Interface mutations in a minibinder against a cyanobacterial nucleotidyltransferase domain

The site on this target, a polymerase beta nucleotidyltransferase domain-containing protein from Cyanobacteriota, posed a problem of mixed chemistry. A single 68-residue binder had to face a cluster of aspartates, several arginines and an exposed patch of aromatic and aliphatic side chains. All structures were modeled, and the effects on binding are estimates that have not been tested by experiment.

Target sequence: MLTQTTIQQISDRIVDSFHPEKIILFGSYARGEAHHHSDLDLLVIVNTLPPRGQRSAPILKMLAETYTEPIDIVVRSAQTLKDWEQVPGSFAHQVLTEGIVLYDRQKQPA

Starting binder sequence: PRPGESDEERVRRKAYERGRMIALAAIAQLKKYGNPPPPSDDELPEVMLFLTQNPPLLIEYLRLIGLA

Each variant was compared with the parent, the best design up to that point, and its mutations were carried forward only where stated. All mutations were in the binder.

(1) L44R/P45A altered two helix 2 residues: Leu44 grazed target Arg52, and Pro45 rested against it. Predicted binding was reduced. Arg44 found no steady partner, Ala45 scarcely reached Arg52, and binder Arg10 lost its distant salt bridge to target Asp39. Added positive charge near an arginine and looser packing may both have contributed.

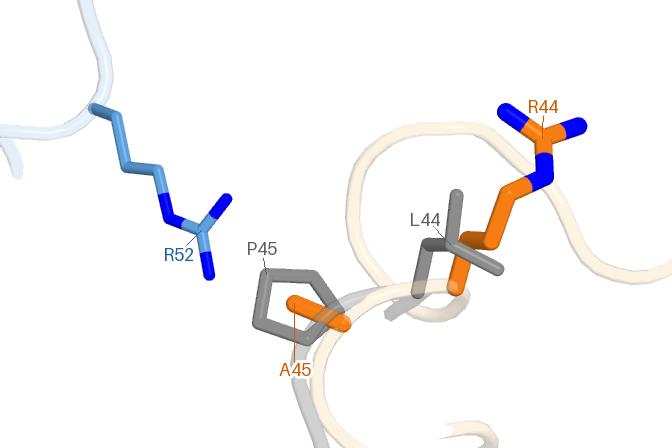
L44R/P45A beside target Arg52, with old side chains in gray, new ones in orange and target residues in blue. Dashes in these pictures mark polar contacts in a single prediction; only those that persist from model to model count as bonds in the text.

(2) In R18K/Q29F, Arg18 of helix 1 had formed a salt bridge with target Asp72 and lain against Val74 and Phe91, near the like charge of Arg76. Binder Gln29 had contacted target Val87. The pair was predicted to be strongly deleterious, and the binder could not be placed reliably. Lysine may lack the reach of arginine, or phenylalanine may be too bulky, but no contacts were available to decide.

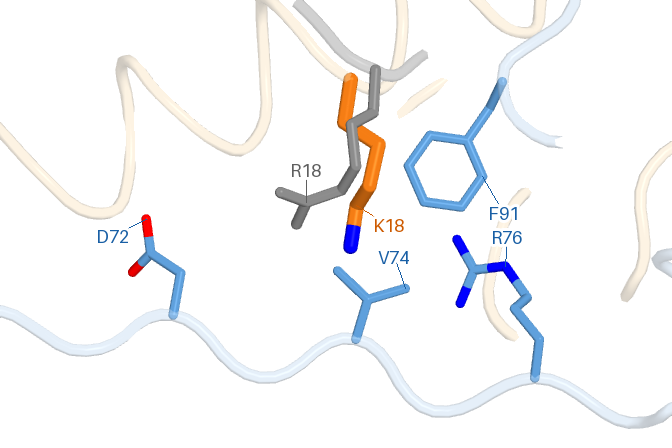
R18K with target Asp72, Val74, Arg76 and Phe91.

(3) D42N/L44A replaced Asp42 of helix 2, which contacted target Leu49 and hydrogen-bonded to Arg76, Ser77 and Thr80, and Leu44, which skimmed target Arg52. Predicted binding was greatly reduced. No dependable binding geometry emerged. Removing a negative charge near the target's arginines was a plausible cause, although losing the leucine could also have disturbed the binder's fold.

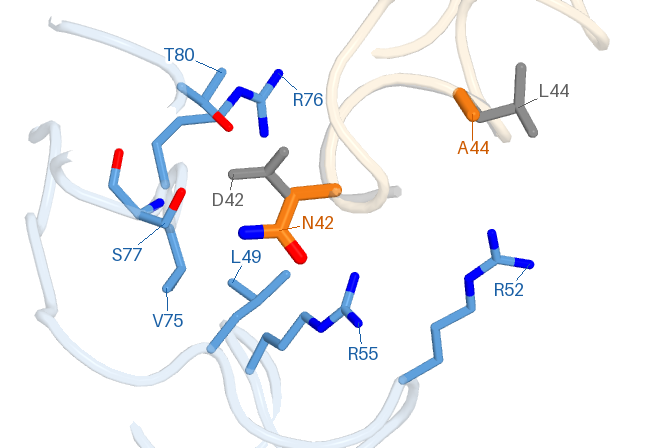
D42N/L44A superimposed on the parent's pose, near target Leu49, Arg52, Arg76, Ser77 and Thr80.

(4) R18L/D42S exchanged both the arginine paired with target Asp72 and the aspartate bonded to target Arg76, Ser77 and Thr80. The combination was predicted to be highly deleterious. The binder's placement was uncertain, perhaps because polar anchors on both helices had been removed at once.

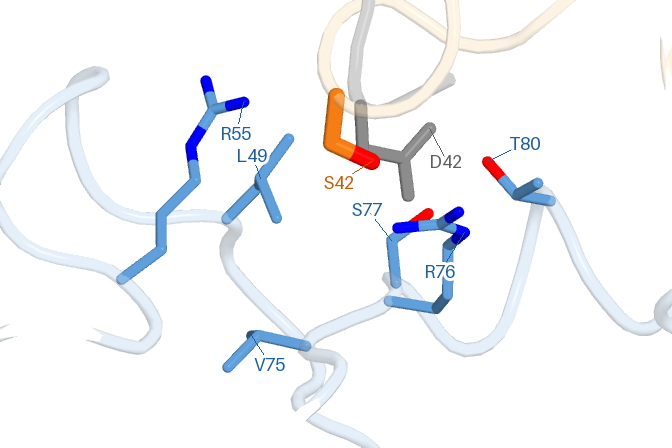
D42S overlaid on the parent's pose, with target Leu49, Arg55, Arg76, Ser77 and Thr80.

(5) P39L/S40D lay in the loop between helices 1 and 2, where Pro39 had no steady target contact and Ser40 hydrogen-bonded to target Thr80. Predicted binding was greatly improved, and this variant became the parent. Leu39 settled against target Trp84, while Asp40 kept the hydrogen bond. Binder Ala26 also reached Trp84, and binder Pro37 gained target Asp83 and Val87. Better coverage of the tryptophan probably helped, as may the added acid near the target's arginines.

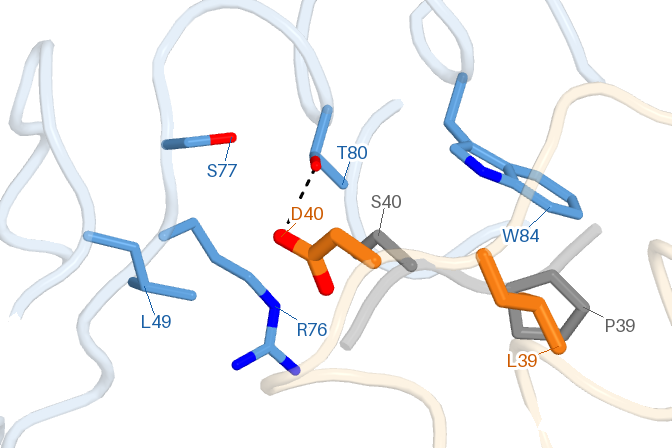
P39L/S40D with target Leu49, Arg76, Ser77, Thr80 and Trp84.

(6) N35K/P45D changed Asn35, a loop residue without a steady target partner, and Pro45, which leaned on target Arg52. The pair was predicted to be beneficial and was carried forward. Asp45 formed a salt bridge with Arg52, whereas Lys35 stayed off the interface. The new charge pair may have outweighed several lost contacts, including the hydrogen bond from binder Asp40 to target Thr80.

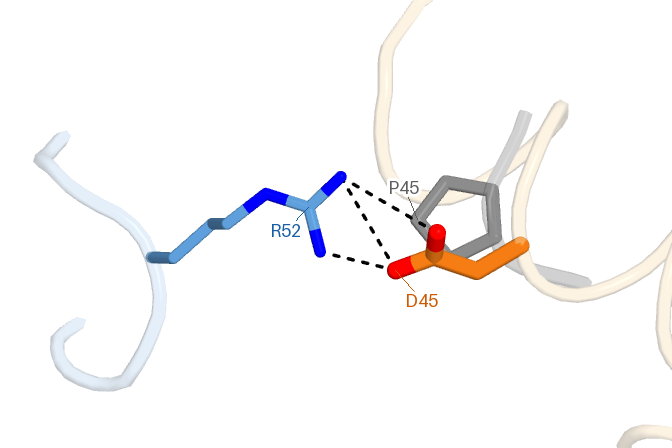
P45D beside target Arg52.

(7) R10V/K14Q replaced two basic residues of helix 1. Both had formed salt bridges with target Asp39 and Asp72, and Lys14 also with target Asp41. Predicted binding was sharply reduced. Val10 hardly reached Asp39, and Gln14 offered it only a hydrogen bond, suggesting that neutral side chains compensated this acidic cluster poorly.

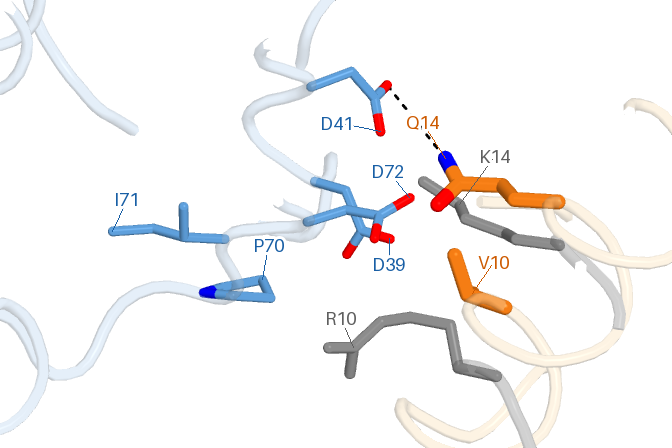
R10V/K14Q with target Asp39, Asp41, Pro70, Ile71 and Asp72.

(8) R10M/Q29I involved Arg10, which lay against target Pro70 besides pairing with Asp39 and Asp72, and Gln29, next to target Val87. The mutations were predicted to be deleterious. Met10 still contacted Asp39 and Pro70, and Ile29 still met Val87, so the missing salt bridges were a likely cause. Binder Pro1 also shifted from target His37 and Ser38 to Pro70.

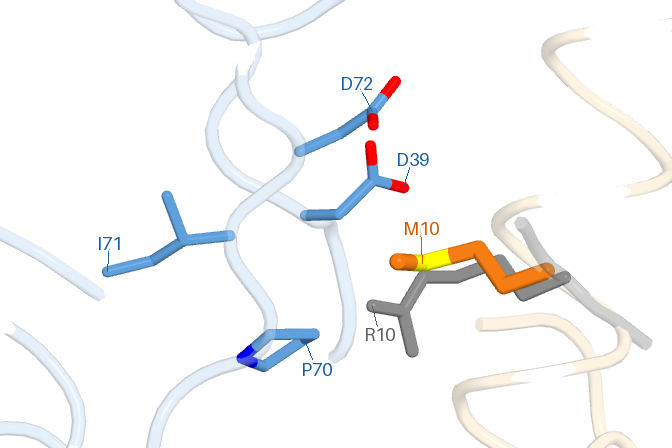
R10M with target Asp39, Pro70, Ile71 and Asp72.

(9) R10H/D40N changed the same arginine together with loop residue Asp40, which touched target Leu49. Predicted binding was reduced. Asn40 kept that contact, but His10 made only a hydrogen bond to target Asp39. Being shorter and mostly uncharged, histidine probably could not stand in for arginine, and neutralizing position 40 may have added to the cost.

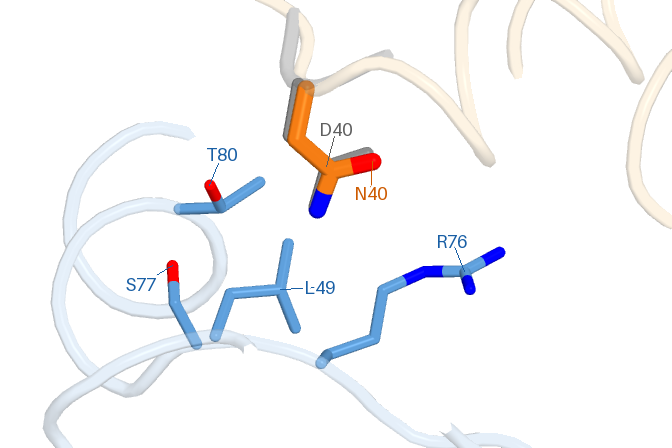
D40N with target Leu49, Arg76, Ser77 and Thr80.

(10) In A25D/E43S, Ala25 of helix 1 had sat against target Ser90, and Glu43 of helix 2 had touched target Thr80 and formed a salt bridge with Arg76. A strongly deleterious effect was predicted. Asp25 only brushed target Trp84, Val87 and Ser90, and Ser43 hydrogen-bonded to Arg76. A carboxylate is costly to desolvate in such nonpolar surroundings, which may explain much of the result.

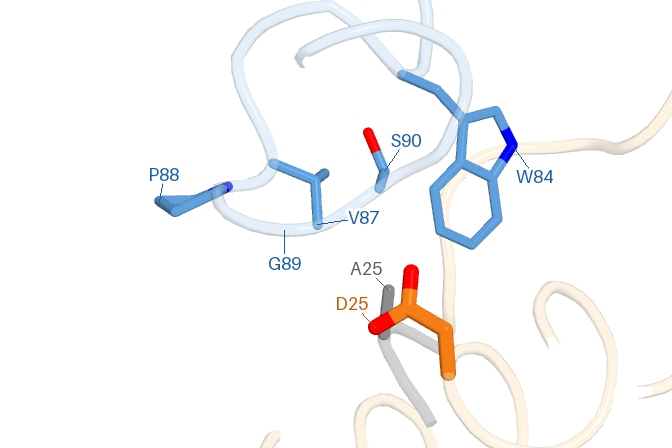
A25D with target Trp84, Val87, Pro88, Gly89 and Ser90.

(11) A26F/D41Y put aromatic rings in place of Ala26, in marginal contact with target Trp84, and binder Asp41, which formed salt bridges from helix 2 to target Arg52 and Arg55. Predicted binding was greatly reduced. Phe26 lay against Trp84, but Tyr41 merely grazed the arginines. Any gain at the tryptophan was apparently too small to offset the lost charge pairs.

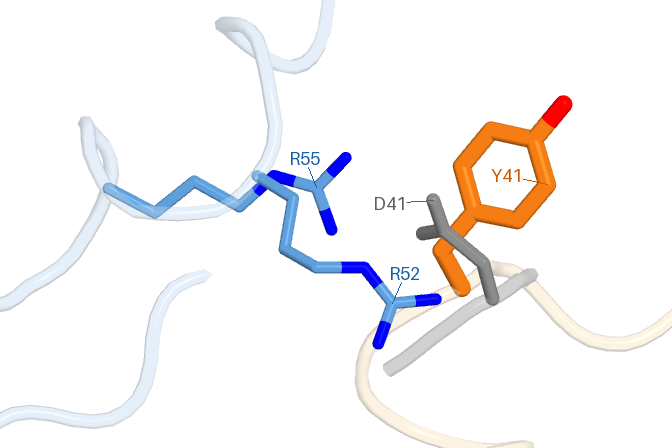
D41Y with target Arg52 and Arg55.

(12) A25E/P38A altered Ala25, adjacent to target Ser90, and loop residue Pro38, which contacted target Asp83 and made a backbone hydrogen bond to Trp84. The variant was predicted to be highly deleterious. Glu25 reached target Val87, Gly89 and Ser90, while Ala38 kept the hydrogen bond but lost Asp83. An unpaired charge at position 25 may again have been costly, as may a more flexible loop.

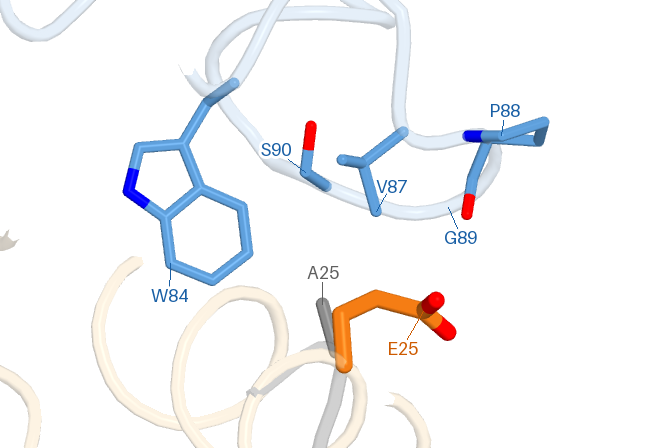
A25E with target Trp84, Val87, Pro88, Gly89 and Ser90.

(13) D41R/D45S replaced two helix 2 aspartates paired with target Arg52, the first also with Arg55. Predicted binding was much reduced. Both new side chains had only glancing contact with Arg52, although binder Asp42 picked up a salt bridge to it. Trading two negative charges for a positive one probably spoiled the match with this basic patch.

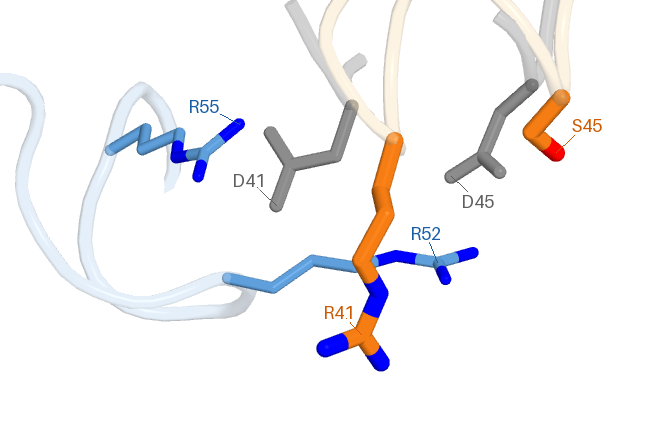
D41R/D45S with target Arg52 and Arg55.

(14) K14N/P37F changed Lys14, the partner of target Asp39, Asp41 and Asp72, and loop residue Pro37, which rested on target Asp83 and Trp84. Together they were predicted to be strongly deleterious. Asn14 hydrogen-bonded to Asp39 and Asp72, and Phe37 added target Val87 to the proline's contacts. Neutral hydrogen bonds seemed a poor substitute for salt bridges, though the loop may also have needed proline's rigidity.

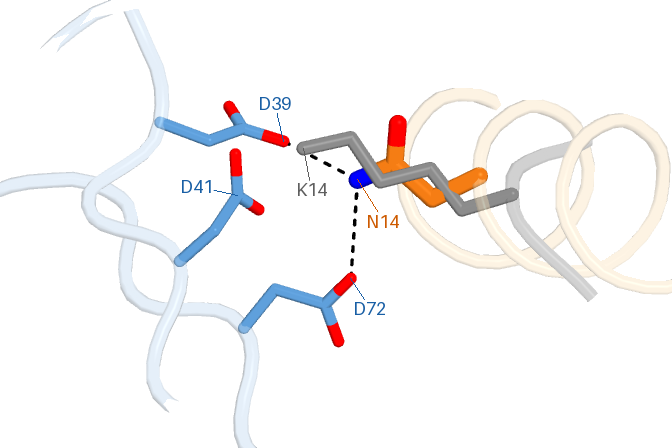
K14N with target Asp39, Asp41 and Asp72.

(15) K14R/M21Q exchanged the same lysine and Met21 of helix 1, which lay across target Ser90, Phe91 and Gln94. Predicted binding was reduced. Arg14 preserved the salt bridges, and Gln21 stayed against Ser90 and Phe91 while hydrogen-bonding to Gln94 and the target backbone at Gly89 and Ser90. The contacts did not explain the decline, though burying an amide or fitting the larger arginine may have carried a cost.

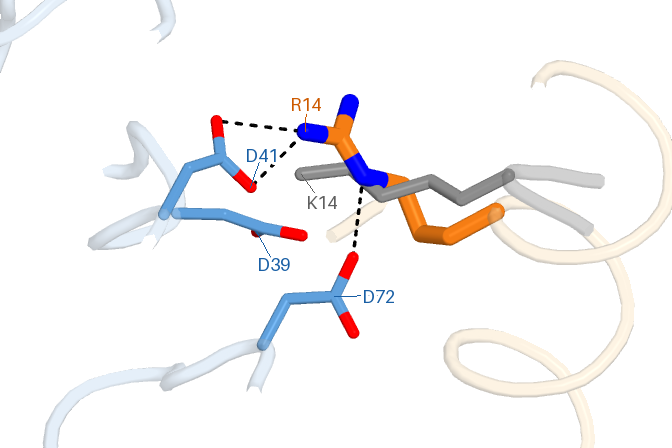
K14R with target Asp39, Asp41 and Asp72.

(16) In A23G/E43M, Ala23 of helix 1 had made no steady target contact, while Glu43 had touched target Thr80 and paired with Arg76. Predicted binding was improved, and the variant became the parent. Gly23 remained off the interface. Met43 gave up the salt bridge but stayed against Arg76 and Thr80 and extended to target Trp84. Further nonpolar coverage of the tryptophan was the likely benefit, although neither mutation was tested alone.

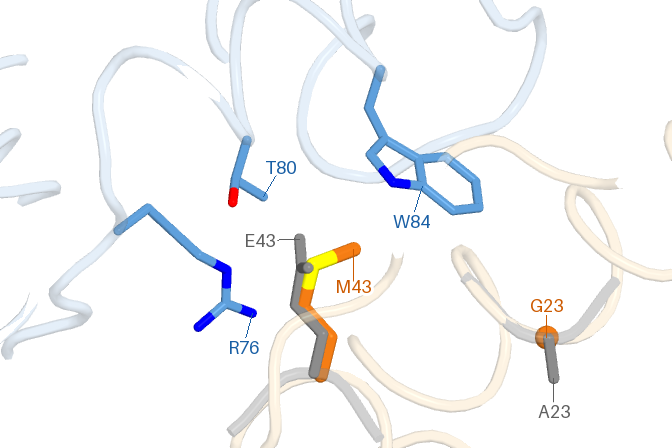
A23G/E43M with target Arg76, Thr80 and Trp84.

(17) M21S/D40Q replaced the methionine spanning target Ser90, Phe91 and Gln94 and the aspartate beside target Leu49. The pair was predicted to be strongly deleterious. Ser21 made only a hydrogen bond to the backbone of Phe91, and Gln40 turned toward target Thr80 and Asp83. Binder Asp42 left its salt bridge with target Arg55 for contacts with Leu49 and Arg76. Both lost nonpolar contact and this rearrangement could have mattered.

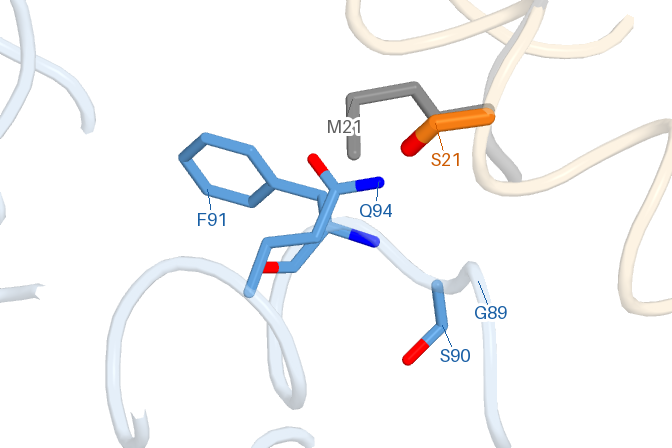
M21S with target Gly89, Ser90, Phe91 and Gln94.

(18) M21H/P37F changed that methionine along with Pro37, which now contacted target Asp83, Trp84 and Val87. Predicted binding was greatly reduced. His21 retained target Phe91 and bonded to the backbone of Gly89, but lost Ser90 and Gln94. Phe37 kept the proline's partners, while binder Pro36 slipped off Trp84. A rigid, polar ring may have fitted less well than methionine, and the loop's shape may have suffered.

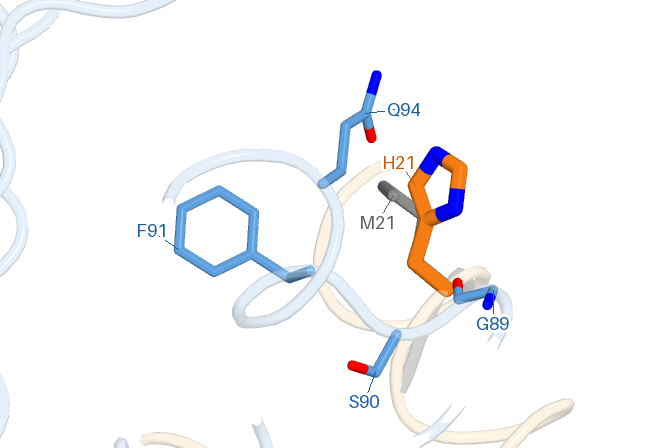
M21H with target Gly89, Ser90, Phe91 and Gln94.

(19) P38D/D41W altered Pro38, which met target Asp83 and Trp84, and binder Asp41, paired with target Arg52 and Arg55. The mutations were predicted to be deleterious. Asp38 retained only the backbone hydrogen bond to Trp84, and Trp41 lay against Arg52. An indole can interact favorably with arginine, but it probably repaid only part of the lost salt bridges.

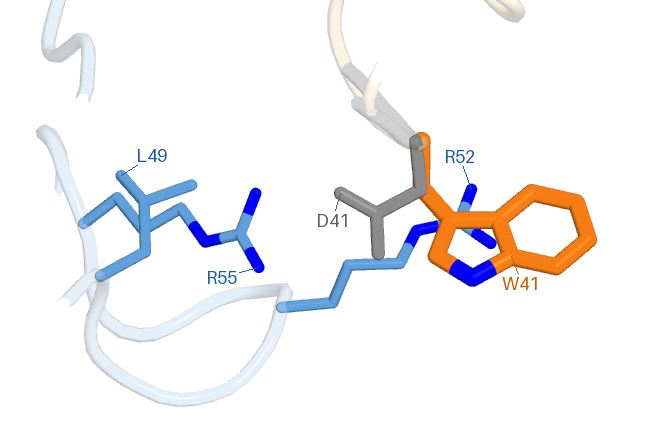
D41W with target Leu49, Arg52 and Arg55.

The best design overall was variant 16, carrying A23G/N35K/P39L/S40D/E43M/P45D. Its predicted binding was greatly improved over that of the starting binder, and its interface was modeled with confidence.

Final binder sequence: PRPGESDEERVRRKAYERGRMIGLAAIAQLKKYGKPPPLDDDMLDEVMLFLTQNPPLLIEYLRLIGLA

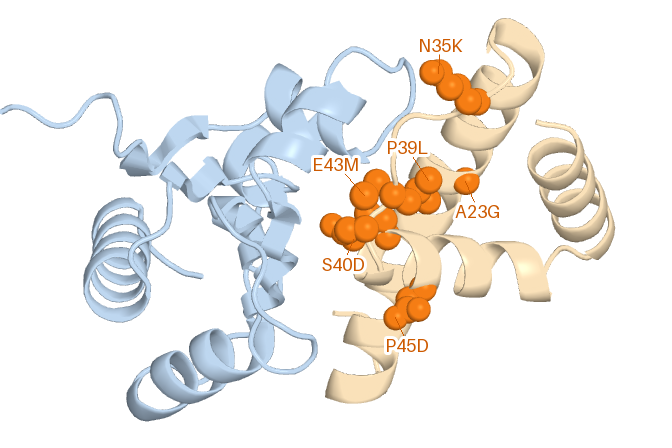
The final complex, with the target in pale blue, the binder in pale orange and side chains that differ from the start as orange spheres.

The predictions favored a binder that matched each region of the site, although paired mutations left individual contributions uncertain. Opposite target Asp39, Asp41 and Asp72, they favored long basic side chains, represented by binder Arg10 and Lys14. Binder Arg18, against target Val74 and Phe91, was also best retained. Opposite target Arg52 and Arg55, they favored aspartates at binder positions 41, 42 and 45. Binder Asp40 lay nearby, and Glu46, which was never varied, paired with target Arg76.

At the nonpolar patch, the predictions favored binder Leu39 and Met43 around target Trp84, supported by binder Pro37 and Pro38, with binder Met21 over target Phe91 and a small alanine at position 25. They argued against neutralizing or reversing either of the binder's charge clusters, placing an acid at position 25, or making position 21 polar, even where new hydrogen bonds formed.